Biochemist: How does a small protein grip a largely greasy patch of helices, bordered by charged residues, while keeping a polar exterior of its own? Our target is prolipoprotein diacylglyceryl transferase from Planctomycetia, and the design is a 64-residue minibinder.

The target sequence: MSTPSRLADDLGGALGALVGGTLGYYTFGLLVRQGFYAMMIPGALLGLGCSLAARDASKARGVACAVAALALGIFAEWRFFPFNADASLGYFLAHLGDLRGLTMLMIAAGAGFAYWLGRDGGRGRFGPGG

The starting binder: DEKEEFFKFQLKIFAEQMKALLEEEEEVDESGLSPEEKAEAKLAIKLEAIYHAFNFFYLLYQYQ

Structural biologist: It has to match both shape and charge. All the structures and binding effects here are predictions from assessing computer-built interfaces, not measurements. Each trial is compared with the reference, the best design so far.

Biochemist: The first trial is E36L, at a glutamate in the binder's second helix with no steady target contact. What happens?

Structural biologist: It is predicted to impair binding severely. No reliable pose emerges, so contacts cannot explain it, though an exposed site may suit a charge better than a hydrocarbon.

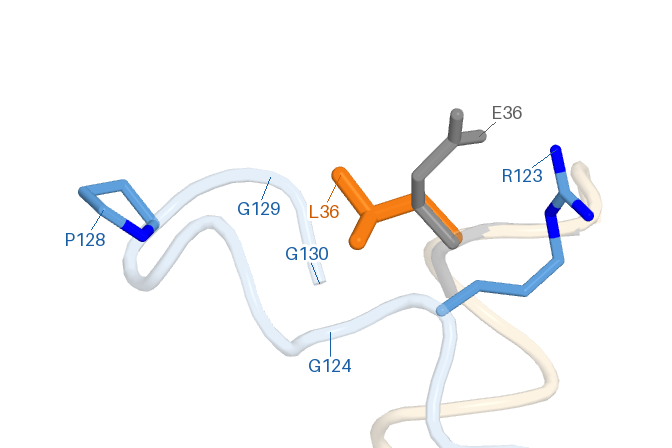
E36L overlaid on the reference pose near target R123, G124 and P128, with the old side chain gray, the new one orange and target residues blue. Throughout, dashed lines are the polar contacts of just the one model drawn; some don't hold up in repeat predictions, and the text doesn't count them.

Biochemist: What about A49G? That alanine rests against target F113 and W116.

Structural biologist: The modelled interface improves, and this becomes the reference. Glycine only grazes those rings, but binder M18 now reaches target F113, and binder E25 forms a salt bridge with target R119. Removing the methyl may let the helices settle closer.

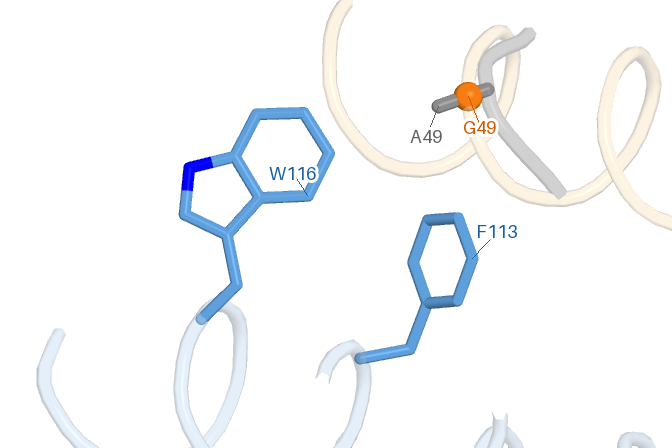
A49G beside target F113 and W116.

Biochemist: And E40M, where the glutamate has no lasting partner on the target?

Structural biologist: Predicted binding is essentially unchanged. Methionine finds no partner either, so the glutamate stays.

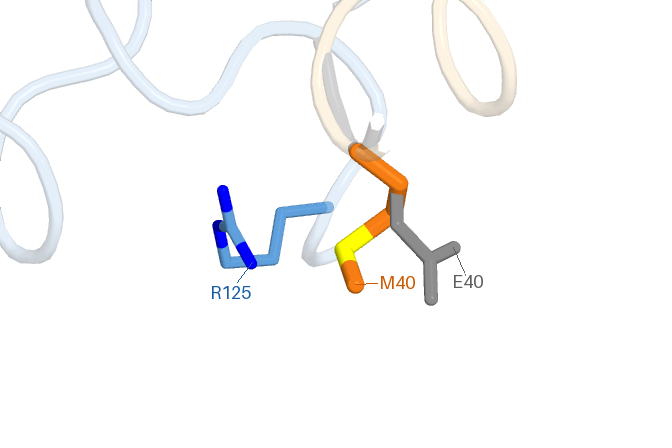
E40M near target R125.

Biochemist: Binder F54 lies against target A38 and M40. What does F54L do?

Structural biologist: It is predicted to improve binding and joins A49G in the reference. Leucine keeps target M40 and trades A38 for I41, while binder A53 also gains contact with target M40. The smaller, branched side chain probably fits this helical surface better.

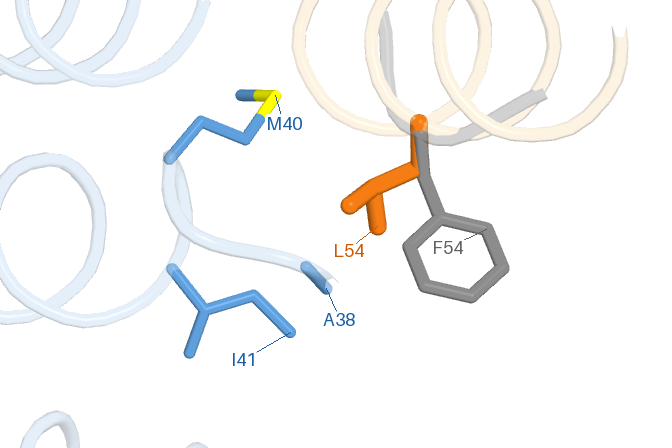
F54L with target A38, M40 and I41.

Biochemist: Y58F removes the hydroxyl from a ring touching target F36. How does that fare?

Structural biologist: The variant is predicted to bind much more weakly. Phenylalanine still touches target F36, so the contacts leave the loss unexplained. Perhaps the ring's edge needs some polarity.

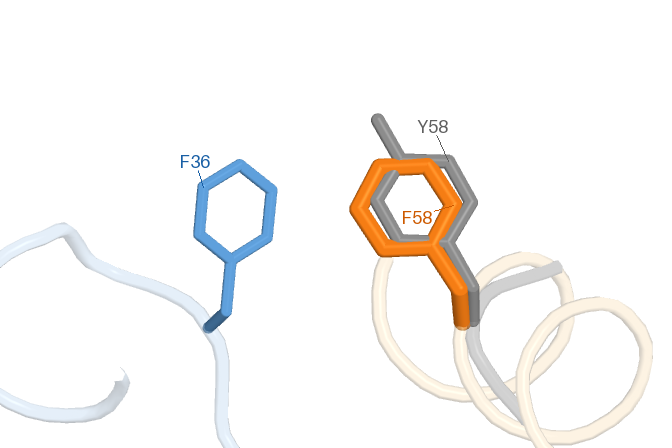
Y58F beside target F36.

Biochemist: What of I50M, where isoleucine meets target A44 and F113?

Structural biologist: The modelled interface is about as good as before. Methionine keeps both contacts and adds target M40, but its flexibility may offset the extra reach. Isoleucine stays.

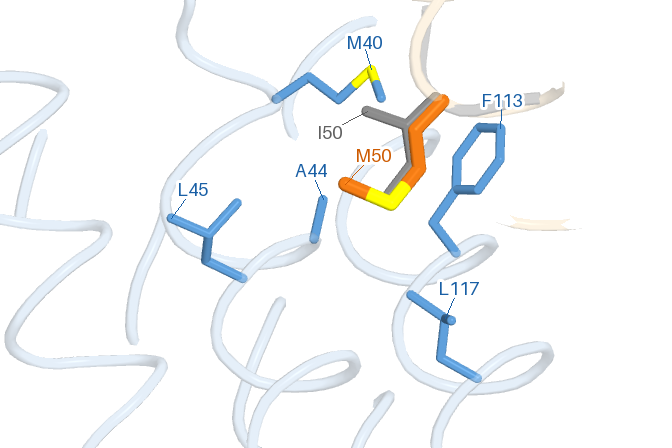
I50M among target M40, A44, L45, F113 and L117.

Biochemist: Back at the tyrosine against target F36, what about Y58H?

Structural biologist: Predicted binding holds level, and the reference keeps tyrosine. Histidine also touches target F36. All three rings make that contact, so polarity may be what separates tyrosine and histidine from phenylalanine, although no hydrogen bond to the target appears.

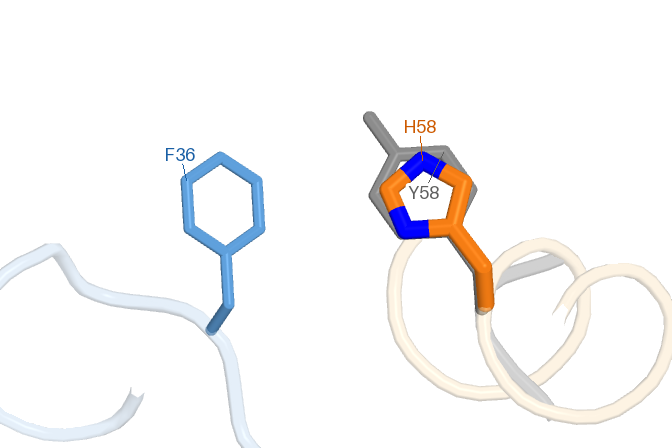
Y58H next to target F36.

Biochemist: In the current reference, binder E36 brushes target R123. What does E36D bring?

Structural biologist: There is no appreciable predicted change, so it is not adopted. Aspartate forms a salt bridge with target R123, but exposed ion pairs often gain little over hydration. Given the leucine result, keeping a polar or acidic residue may matter more.

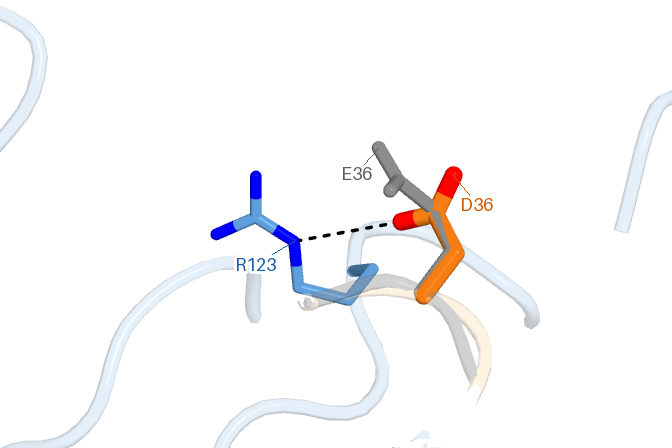
E36D with target R123.

Biochemist: K42L replaces a lysine that pairs with target D120. What follows?

Structural biologist: The modelled interface deteriorates. Leucine finds target F126, but the salt bridge goes, as does the reference's contact between binder A39 and target R123. The new hydrophobic contact apparently cannot repay those losses.

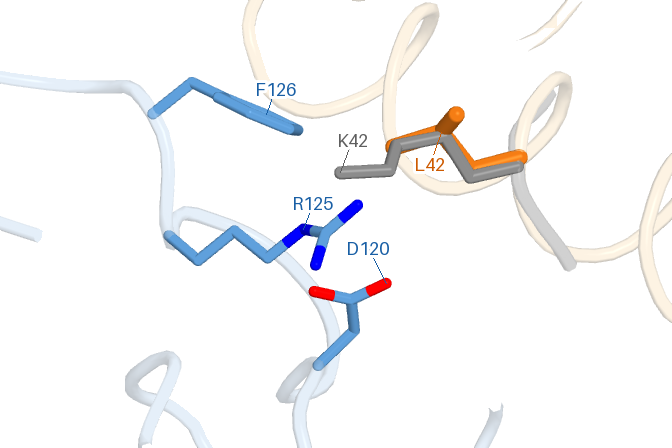
K42L near target D120, R125 and F126.

Biochemist: And Q64Y, at the binder's C-terminus, where glutamine just skims target L102?

Structural biologist: That mutation is predicted to impair binding greatly. Tyrosine makes no persistent target contact, and losing so faint a touch hardly explains so large an effect.

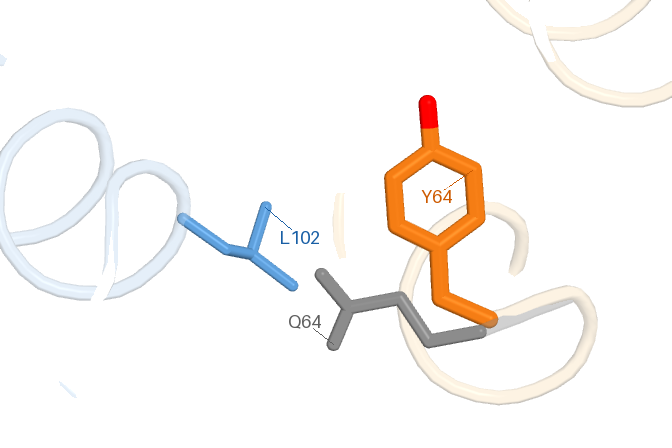
Q64Y near target L102.

Biochemist: Binder K46 lies along target W116 and L117, near the like charge of R119. It hydrogen-bonds to the W116 backbone and forms a salt bridge with target D120. How about K46T?

Structural biologist: The variant is predicted to bind far more weakly, and no dependable pose is found. Threonine is uncharged and probably too short to replace those interactions.

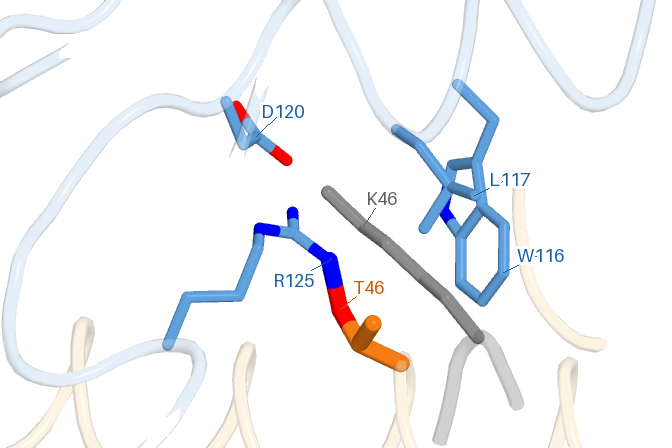
K46T with target W116, L117, D120 and R125.

Biochemist: Binder E40 lightly touches target R125 in this reference. Does E40S matter?

Structural biologist: Predicted binding barely moves, and the reference stands. Serine has no steady target contact. With methionine also tolerated, this position seems peripheral.

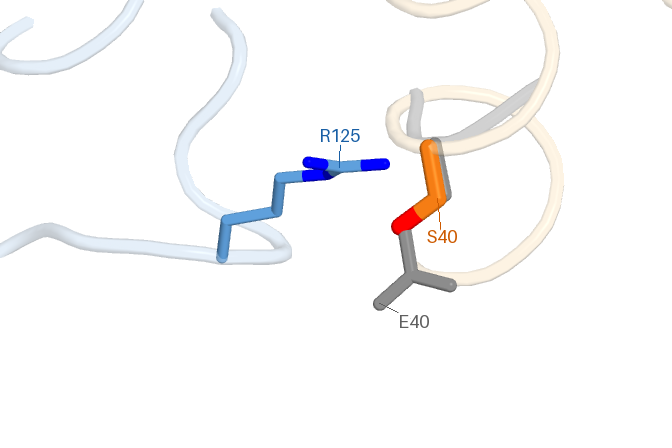
E40S near target R125.

Biochemist: K46E reverses the charge of the lysine that meets target W116, L117 and D120. What is the result?

Structural biologist: It is predicted to impair binding sharply. The binder cannot be placed with confidence, but a carboxylate would plausibly repel target D120 and could not donate the backbone hydrogen bond.

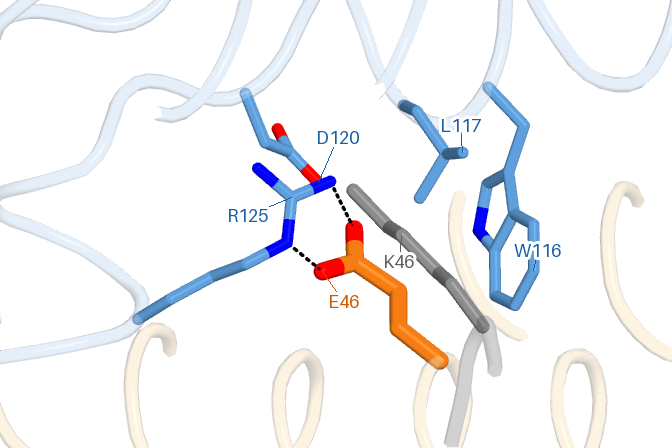
K46E beside target W116, L117, D120 and R125.

Biochemist: Binder F57 nestles among target M40, L102, L105, M106 and A109. What happens with F57L?

Structural biologist: The modelled interface deteriorates badly. Leucine keeps target M40 and M106 but exchanges the others for F36 and A38. Binder I50, L54 and Y58 lose their contacts with target A44, M40 and F36, respectively. New contacts arise, including binder L43 with target L52, suggesting that the binder shifts when the ring no longer fills this hollow.

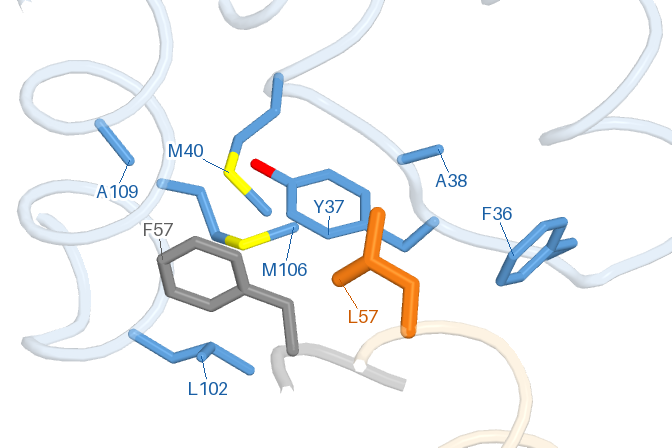
F57L among target F36, A38, M40, L102, M106 and A109.

Biochemist: In the binder's first helix, L22 leans on target W116. What about L22A?

Structural biologist: That design is predicted to bind more weakly. Alanine loses the contact, presumably being too short to cover the indole ring.

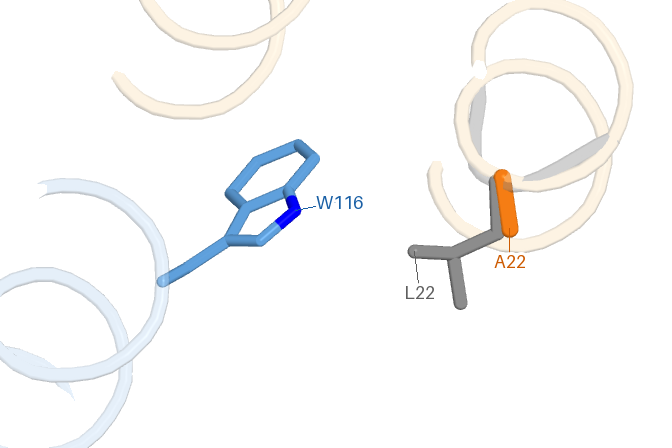
L22A beside target W116.

Biochemist: And E30D, at a first-helix glutamate with no regular target contact?

Structural biologist: The prediction is much the same, so it is not carried forward. Aspartate keeps the charge and likewise stays clear of the target.

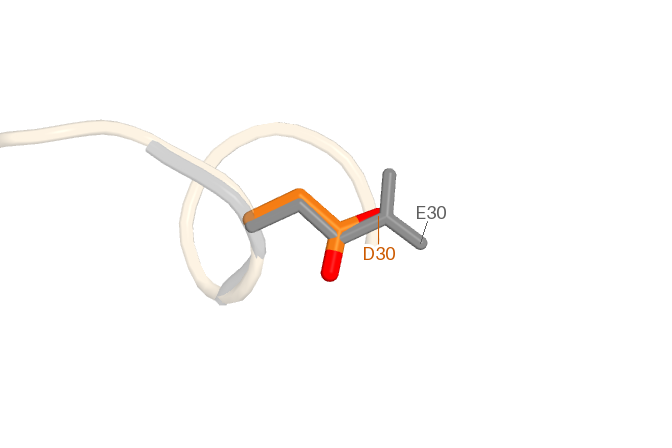
E30D, with no target residue close enough to draw.

Biochemist: K46M puts a long, neutral side chain where lysine engages target W116, L117 and D120. How does it do?

Structural biologist: It is predicted to bind much more weakly, with no trustworthy pose. Taken with threonine and glutamate, this suggests that length is insufficient and lysine's positive, hydrogen-bonding tip is needed.

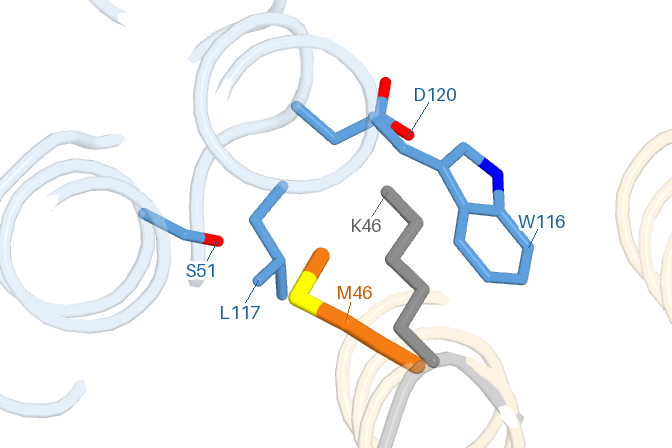
K46M overlaid on the reference pose near target S51, W116, L117 and D120.

Biochemist: What does L22F do to the leucine's contact with target W116?

Structural biologist: Predicted binding is comparable, so leucine remains. Phenylalanine also rests on target W116. Unlike alanine, both seem large enough to cover it.

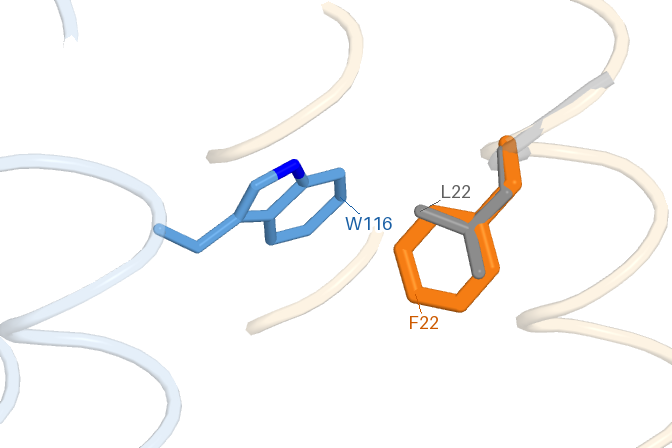
L22F next to target W116.

Biochemist: Which design comes out best overall?

Structural biologist: A49G+F54L, which has a confidently modelled interface and is predicted to bind far more tightly than the starting design.

Its sequence: DEKEEFFKFQLKIFAEQMKALLEEEEEVDESGLSPEEKAEAKLAIKLEGIYHALNFFYLLYQYQ

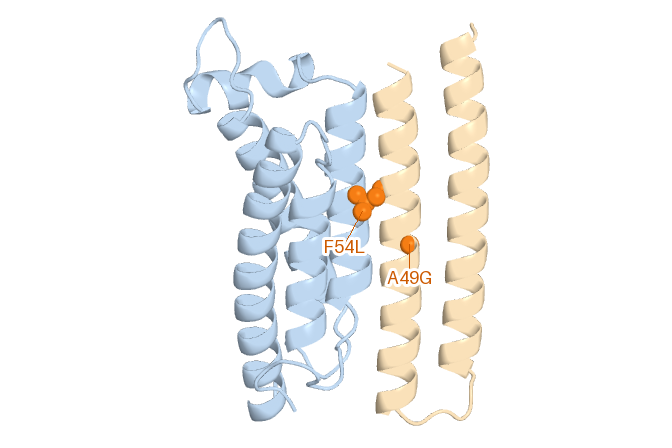
The final complex, with the target pale blue, the binder pale orange and A49G+F54L marked by orange spheres.

Biochemist: So what does this target want from a binder?

Structural biologist: The predictions favor a closely fitted hydrophobic face with positive charge at one end. Binder F57 supplies an aromatic ring to the hollow around target M40, L102 and M106. Elsewhere, less bulk is preferred: leucine over phenylalanine at binder position 54, against target M40 and I41, and glycine over alanine at 49, opposite target F113 and W116. Binder position 22 calls for a sizeable hydrophobic side chain on target W116, and 58 for a ring with a polar group beside target F36. Binder K42 and especially K46 provide the charges facing target D120.

The predictions argue against replacing those lysines, shrinking binder residues 22 or 57, or placing phenylalanine at 58, leucine at 36 or tyrosine at 64. Binder positions 30 and 40 tolerate the mutations tried, while an added contact at 36 or 50 does not by itself improve predicted binding.